Side chains at the interface of a minibinder for Rv2638

The target is Rv2638, a putative anti-anti-sigma factor from Mycobacterium tuberculosis: MGLITTEPRSSPHPLSPRLVHELGDPHSTLRATTDGSGAALLIHAGGEIDGRNEHLWRQLVTEAAAGVTAPGPLIVDVTGLDFMGCCAFAALADEAQRCRCRGIDLRLVSHQPIVARIAEAGGLSRVLPIYPTVDTALGKGTAGPARC

The starting design is a helical minibinder of 91 residues: SQHRRLFEEVLRRLADDPEIVRLLRELAKDPRSFGDAIDLAHYTAGPDTKEYMRRAIEWAKKVKRRFPPGDRVAILLQQLIEALERRLARM

Structure prediction before any mutation:
């Protein structure tokens, strides 16, 4: 049957109720929202990501990616993070690989030099293309992410 | 792993402060603080601004609170906090 997105909210990406509850916990140092824009799914992350909440971050990225139909993209906006630990980059690289096998492009959004430095130092530039803004990550001429 | 390779690259960028490098290496030897040592190295070696140094110091204090007083990791983190504060004061 023809599926109609009749829900009052935008593109429905049902994160599991457990994940939604954990992200809403006032003690959680990770905050995130998801949003849709055409075929793209966006994650907007705020707060901090480190080893304490790495599993929450991995679950969020994995569940969001599961809601993306090829060719995506899945856009991960980390401009709102005050701290982004190395585990957060590893989680994104792992998911970007899985997305690529599904024909989905995972794109990172940040203008902070430390994010680009960490990705380049870790050899992740090819796997995690970084865009300065959400608009450029949405494919407005594919602004040409920094690549090795 | 990618974490260990990245850590060594970042430590090379901190060669001008061998005390901080030593403390980060000691923290990285303990599995309970390995990930935190990597994260602290990144923020310490990040853009040369007072704000990033303050974030590194605040983060080190948060991590230290997870360990009992007198724990080796807590002792190392206190020494690291003091070294980071000295570096901030020189910026």
């Amino acid at each position: 049957m023809g599926l109609i997105t009749t829900e009052p909210r935008s593109s429905p990406h049902p994160l599991s109720p457990r994940l939604v509850h954990e992200l809403g916990d006032p003690h959680s140092t990770l905050r995130a929202t998801t949003d849709g824009s055409g075929a793209a799914l966006l994650i907007h992350a705020g707060g901090e990501i480190d080893g304490r909440n790495e599993h929450l971050w991995r679950q969020l990225v994995t569940e969001a990616a599961a809601g993306v139909t090829a060719p995506g993209p899945l856009i991960v906006d980390v401009t709102g993070l005050d701290f982004m630990g190395c585990c957060a980059f590893a989680a994104l690289a792992d998911e970007a690989q899985r997305c690529r096998c599904r024909g989905i492009d995972l794109r990172l959004v940040s203008h902070q030099p430390i994010v680009a430095r960490i990705a380049e130092a870790g050899g992740l530039s090819r796997v995690l293309p970084i865009y300065p803004t959400v608009d450029t990550a949405l494919g407005k001429g594919t602004a040409g992410p920094a690549r090795c | 792993s990618q974490h260990r390779r990245l850590f060594e690259e970042v430590l090379r960028r901190l060669a001008d402060d061998p005390e901080i490098v030593r403390l980060l290496r000691e923290l990285a030897k303990d599995p309970r603080s390995f990930g935190d040592a990597i994260d602290l190295a990144h923020y310490t070696a990040g853009p040369d601004t007072k704000e990033y140094m303050r974030r590194a110091i605040e983060w080190a204090k948060k991590v230290k609170r997870r360990f009992p007083p007198g724990d080796r990791v807590a002792i190392l983190l206190q020494q690291l906090i003091e070294a980071l504060e000295r570096r901030l004061a020189r910026m």

The site on the target has a largely nonpolar middle, formed by loop residues F83, M84, G85 and L124 and helical residues including C86, F89, A90, I114, I118, A121 and G122. Polar groups border it: Q112 and R117 in one area, and a loop carrying E48, D50 and R52 in another.

All structures and outcomes described here are computed predictions, not measurements. Each trial is compared with the parent, meaning the best design up to that point.

Trial 1. Y52→H and W59→D, both in the binder's fourth helix, rank lower than the parent. The starting design has no reliable placement on the target, and neither does this variant, so contacts cannot explain the drop. Both mutations exchange a large aromatic side chain for a smaller, more polar one, but their effects cannot be separated. Neither is kept.

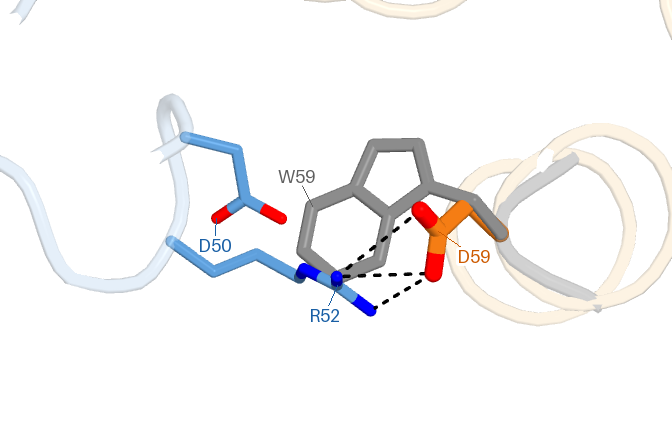
W59→D near target D50 and R52, with the old binder laid onto the new pose; in close-ups the old side chain is gray, the new one orange and target residues blue. In every panel, a dashed line is a polar contact in that particular model; some don't hold up in repeat predictions, and the text doesn't count them.

Trial 2. With Y43→M in helix 3 and W59→Y in helix 4, the design ranks lower. One aromatic ring becomes a flexible chain and the other shrinks. The pose remains uncertain, leaving no dependable contacts to interpret, and the starting design stays the parent.

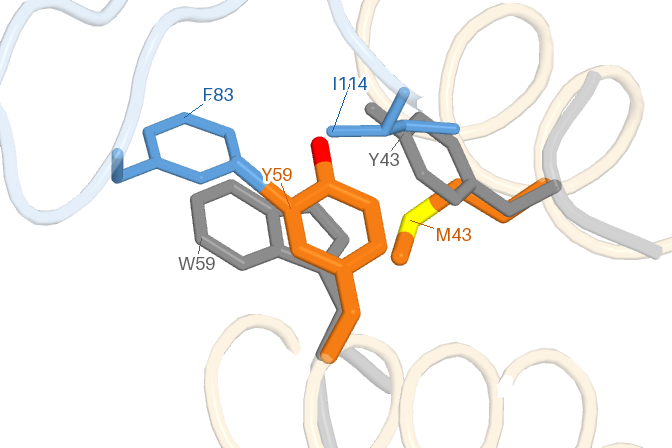
Y43→M and W59→Y with target F83 and I114, the old binder laid onto the new pose.

Trial 3. H42→A in helix 3 and W59→R in helix 4 leave the ranking about level. Removing an imidazole ring and introducing a positive charge does not settle where the binder sits, so there is no structural explanation to offer. The parent is retained.

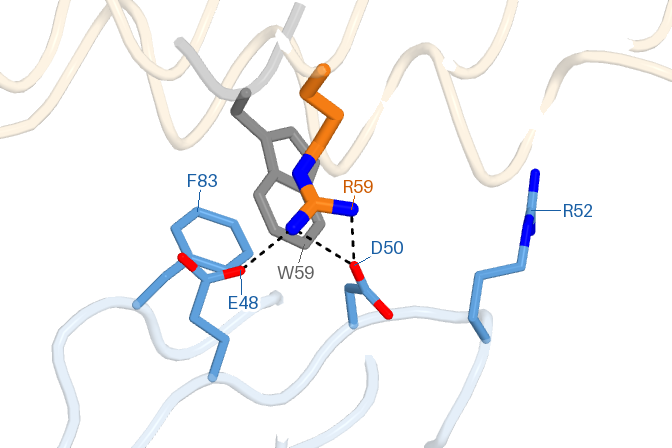
W59→R with target E48, D50, R52 and F83.

Trial 4. Q2→W in helix 1 and P47→A in the loop after helix 3 rank higher. Where the parent has no trustworthy pose, the new W2 rests against target F89, A90 and L124. A broad indole ring suits this nonpolar patch and plausibly anchors the binder. A47 makes no lasting contact, although replacing proline could free the loop's backbone, so the gain belongs to the pair. Both mutations are carried forward.

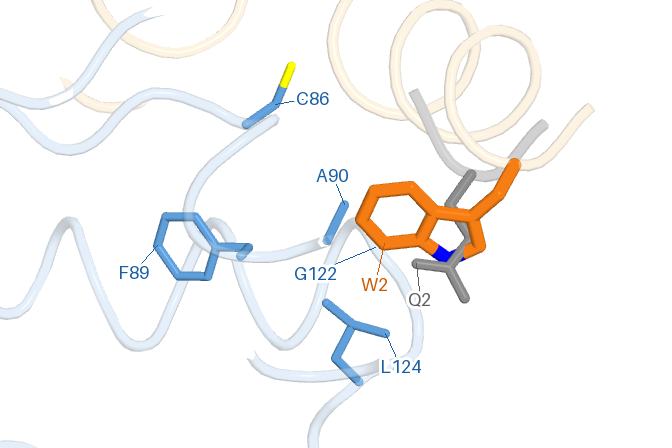
Q2→W with target C86, F89, A90, G122 and L124.

Trial 5. G46→L, at the end of helix 3, ranks far higher. Glycine offers only a backbone hydrogen bond to target R117. Leucine keeps that bond and lays its side chain against R117 and I118. Elsewhere, binder Y52 now meets target I114, and binder R55 forms a hydrogen bond to target Q112. This single mutation accounts for the gain, probably because a side chain fills space that glycine leaves empty and may also steady the helix end. L46 joins the parent.

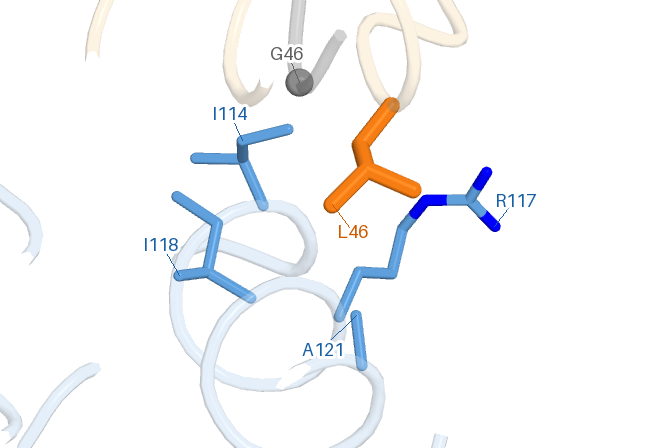
G46→L with target I114, R117, I118 and A121.

Trial 6. The binder mutations D48→E, in the loop before helix 4, and Y52→E, within that helix, move the design higher. D48 only grazes target R117, whereas the longer glutamate lies along it and forms a salt bridge. Binder E52 also pairs with R117 while preserving tyrosine's contact with target I114. Binder L6 loses target A121, and the hydrogen bond from binder R55 to target Q112 lapses. Negative charge within reach of the arginine is a reasonable explanation, though neither glutamate is tested alone. Both are kept.

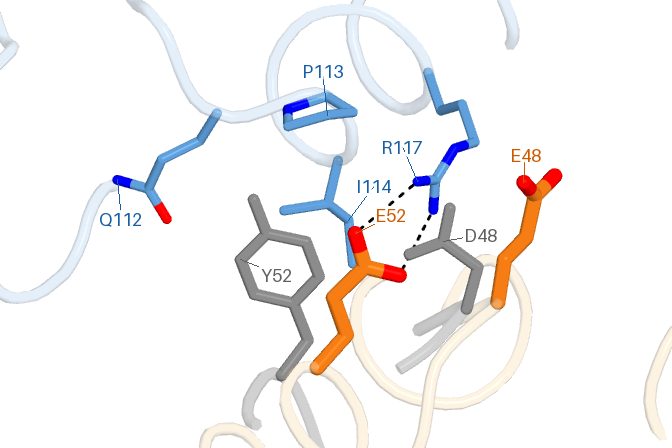
Binder Y52→E and D48→E with target Q112, P113, I114 and R117.

Trial 7. V10→N in helix 1, with I38→V and H42→A in helix 3, ranks slightly higher. Position 10 has no consistent target contact before or after. V38 still touches target C86, while A42 keeps histidine's contact with I118 but no longer reaches C86. Binder W2 and L6 both gain contact with C86, and L6 shifts from target G122 to A121. Smaller side chains on helix 3 may let helix 1 settle closer, but the small gain cannot be assigned to any one mutation. All three pass into the parent.

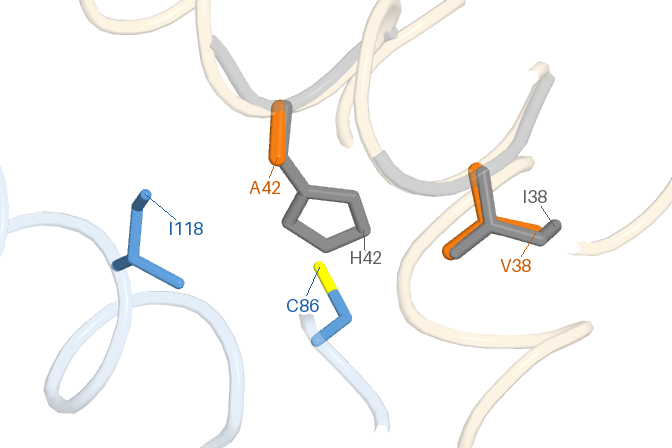
H42→A and I38→V with target C86 and I118.

Trial 8. E52→K and W59→H, both in binder helix 4, rank about the same as the parent. Lysine gives up target I114 and the salt bridge to R117, forming a hydrogen bond to Q112 instead. Binder R55, whose bond to Q112 is present again in the parent, loses it. At position 59, tryptophan spans target E48, D50 and F83, while histidine reaches only F83. Binder W2 gains target F89 and L46 gains I114, which may offset the losses. The salt bridge from position 52 appears dispensable in this combination. Neither mutation is kept.

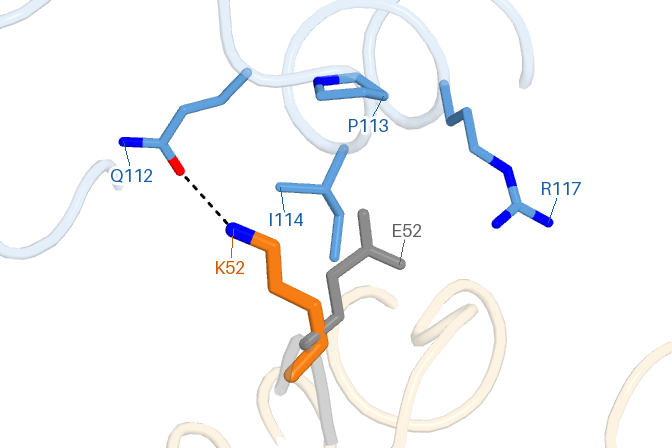
Binder E52→K with target Q112, P113, I114 and R117.

Trial 9. W59→R and K64→R in helix 4, together with Q79→E in helix 5, make no appreciable difference to the rank. Positions 64 and 79 have no stable contact with the target in either form. R59 stays against target F83 and forms salt bridges with target E48 and D50. However, it also approaches the positive target R52, and binder R66 loses its own bridge to D50. The electrostatic gains and costs may roughly cancel. The parent stands.

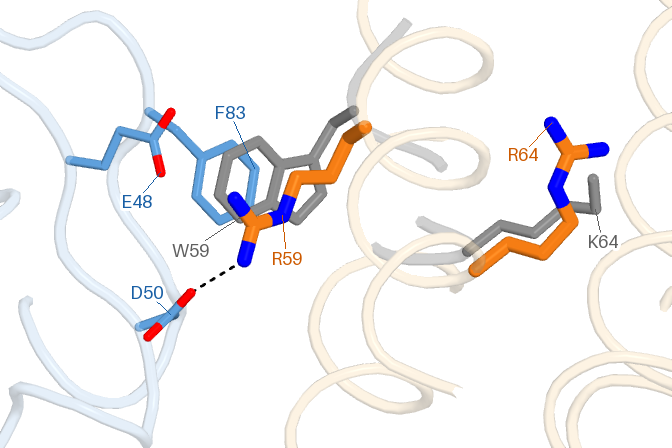
W59→R and K64→R with target E48, D50 and F83.

Trial 10. The rank holds steady with N10→Q and R13→K in helix 1 and E85→R in helix 5. The longer glutamine just brushes target A121, and K13 skims that residue as arginine does in the parent. Binder position 85 reverses its charge without engaging the target, and binder A42 loses contact with target I118. These mutations seem too peripheral to matter much, and none is adopted.

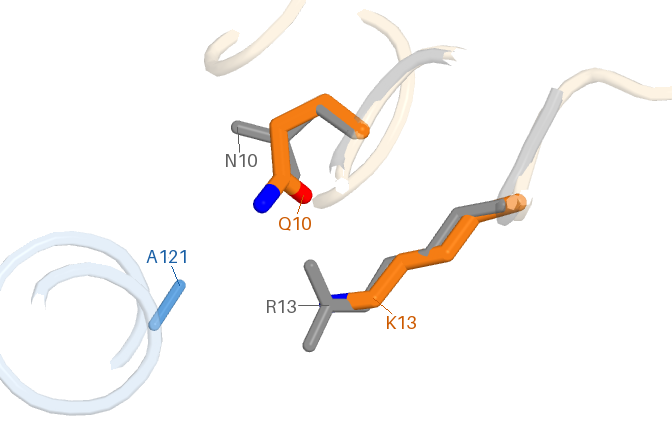
R13→K and N10→Q with target A121.

Trial 11. On its own, W59→R in helix 4 ranks level with the parent. As in trial 9, arginine replaces ring contacts at target E48 and D50 with salt bridges and retains F83. It again sits near target R52, and the bridge from binder R66 to target D50 disappears. A broad aromatic ring and a long cationic side chain thus appear to serve about equally here: a new salt bridge need not be a net gain when an existing one is lost. The parent keeps W59.

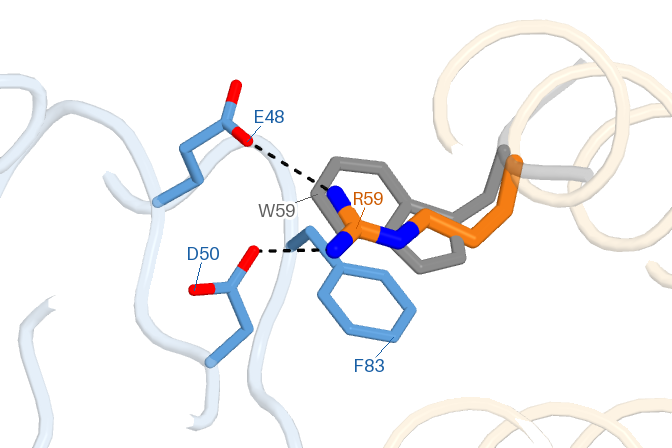
W59→R with target E48, D50 and F83.

Trial 12. Combining L46→N in helix 3 with W59→R in helix 4 leaves the rank essentially unchanged. Asparagine preserves leucine's backbone hydrogen bond to target R117 and its contacts with R117 and I118. R59 again pairs with the target's acidic loop as binder R66 lets go of D50. Since W59→R is neutral alone, position 46 seems to accept a polar residue of similar size, suggesting that the gain in trial 5 owes more to filling space than to hydrophobicity. Neither mutation is carried forward.

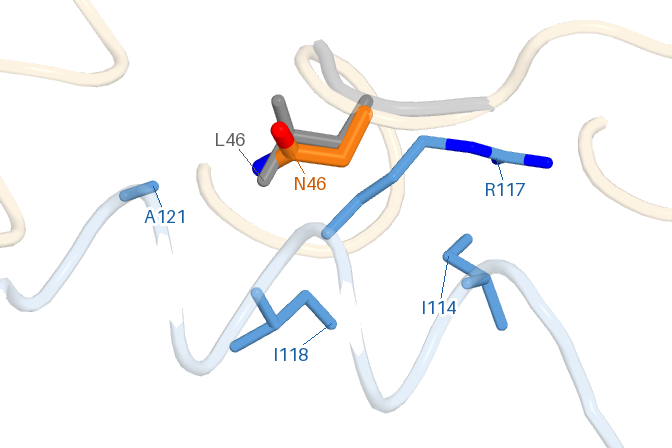
L46→N with target I114, R117, I118 and A121.

Trial 13. W59→M, alone in helix 4, ranks lower. Methionine reaches target F83 but loses tryptophan's contacts with target E48 and D50. Binder Y43 also comes away from F83, and binder R55 from Q112. Methionine has neither tryptophan's flat surface nor arginine's charge, which may explain the drop. Lost contact with the acidic loop is unlikely to be the whole story, since the histidine variant in trial 8 loses it too and, alongside another mutation, holds its rank. W59 stays.

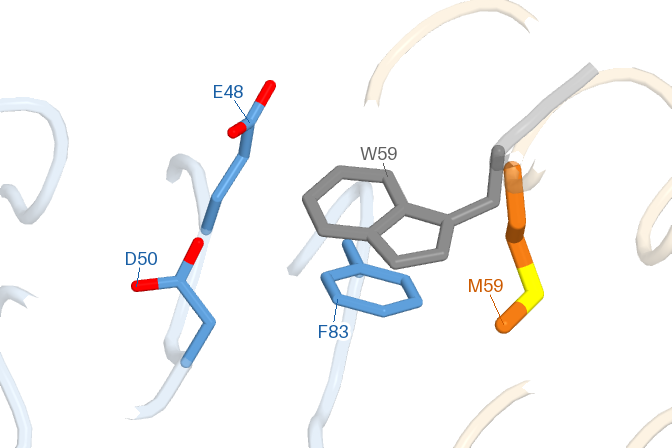
W59→M with target E48, D50 and F83.

Trial 14. A binder carrying W2→L in helix 1, E48→F in the loop and W59→F in helix 4 ranks lower. L2 still meets target A90, G122 and L124, but loses C86 and cannot supply the indole's hydrogen bond to the G122 backbone. F48 leans on target R117 without a salt bridge. F59 touches only target F83, and binder R66 loses its bridge to D50. Each mutation removes a polar group while retaining some packing, a plausible cost that cannot be divided among them. All are set aside.

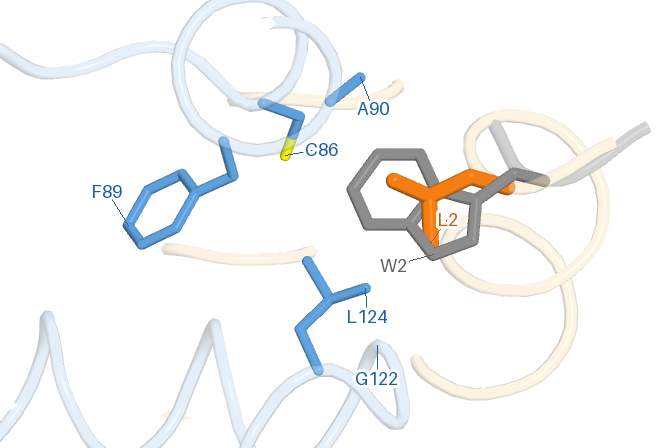
W2→L with target C86, F89, A90, G122 and L124.

Trial 15. S33→M, in the loop before helix 3, and W59→R in helix 4 rank about even with the parent. Neither serine nor methionine at position 33 holds a contact with the target. R59 repeats its pattern, bridging to target E48 and D50 close to target R52 while binder R66 loses D50. The result matches W59→R alone, so methionine appears to add nothing, and the parent is unchanged.

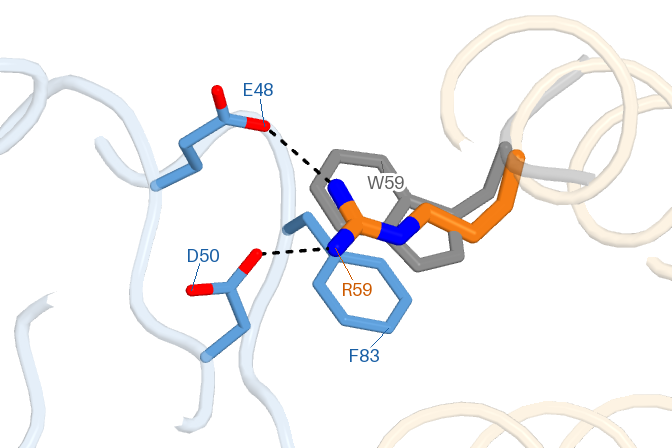
W59→R with target E48, D50 and F83.

Trial 16. Y43→L in helix 3 leaves the design at about the same rank. Tyrosine contacts target F83, M84, I114 and I118 and forms a hydrogen bond to the M84 backbone; leucine retains only F83. Other contacts shift, with binder L46 reaching target A121, R55 moving from Q112 to the D82 backbone, and K62 settling against target E48. These may compensate, but the contacts do not clearly explain why so large a loss is tolerated. Y43 remains.

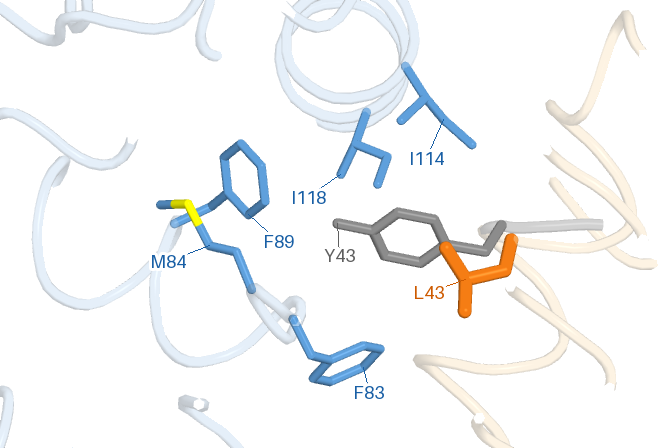
Y43→L with target F83, M84, F89, I114 and I118.

Trial 17. D39→Y and L46→R in helix 3, with W59→I in helix 4, rank far lower. Y39 spreads over target F83 through C86, exchanging aspartate's hydrogen bond to the C86 backbone for one to the M84 backbone. Binder Y43 loses that same M84 bond and its contact with F83, as though crowded out. R46 keeps leucine's contacts and adds target A121, but brings positive charge beside R117. I59 retains only F83. Crowding, charge and reduced coverage of the acidic loop could each contribute, and this trial does not separate them. None is kept.

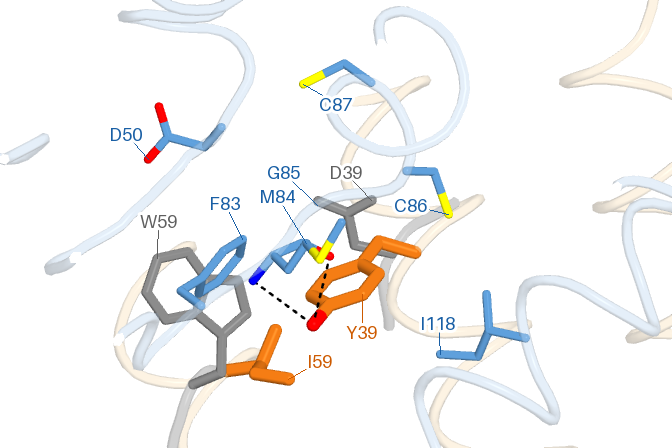
D39→Y and W59→I with target D50, F83, M84, G85, C86, C87 and I118.

Trial 18. V73→N in helix 5 ranks on a par with the parent. Neither side chain has a persistent target contact, and the only change at the interface is that binder L46 reaches target A121. Added polarity here appears to matter little, and the mutation is not retained.

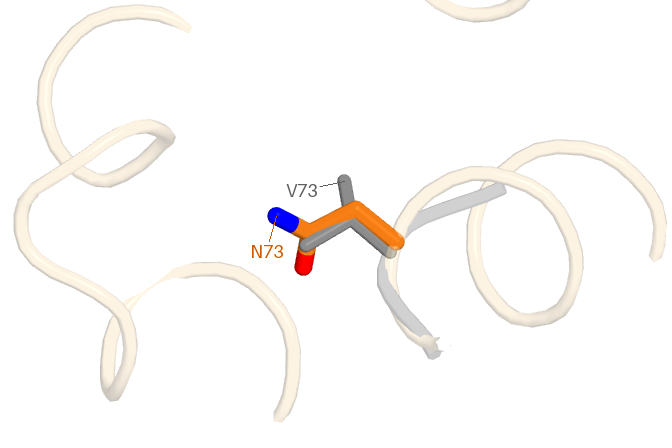
V73→N, with no target residue close enough to be drawn.

The best design overall is the one from trial 7, carrying Q2→W, V10→N, I38→V, H42→A, G46→L, P47→A, D48→E and Y52→E. It ranks far higher than the start, and its interface is predicted with confidence.

Its sequence is: SWHRRLFEENLRRLADDPEIVRLLRELAKDPRSFGDAVDLAAYTALAETKEEMRRAIEWAKKVKRRFPPGDRVAILLQQLIEALERRLARM

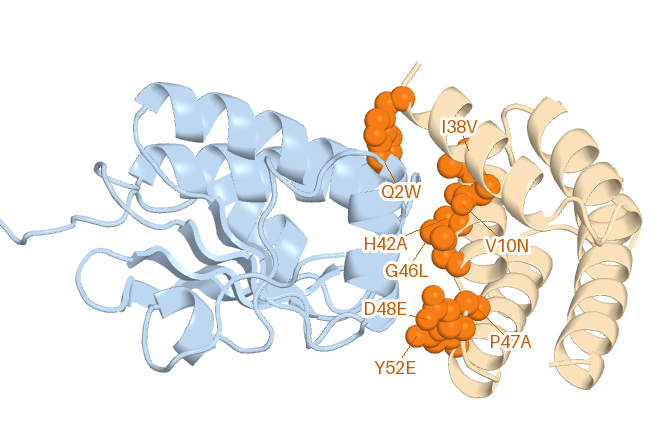
The whole final complex, with the target pale blue, the binder pale orange and side chains that differ from the start shown as orange spheres.

The predictions favor a binder that covers this target's nonpolar middle and complements its charged edges. The clearest preference is at binder position 46, where a medium-sized side chain lies against target R117 and I118: leucine ranks far above glycine, and asparagine appears to serve as well. Tryptophan at binder position 2 covers the patch around target A90 and L124 and bonds to the G122 backbone. Glutamates at binder positions 48 and 52 pair with target R117, though the charge at 52 seems negotiable. Support for these three positions comes from combined mutations, as does the slight preference for small residues at 38 and 42.

Facing target F83 and the acidic loop, binder position 59 does equally well with tryptophan or arginine, and less well with methionine. Binder D39 and Y43 form hydrogen bonds to the target backbone at C86 and M84, although leucine is tolerated at 43. The predictions disfavor making positions 2, 48 and 59 purely nonpolar together, and strongly disfavor combining tyrosine at 39 with arginine at 46 and isoleucine at 59. They show no benefit from the mutations tried away from the interface, at binder positions 33, 64, 73, 79 and 85.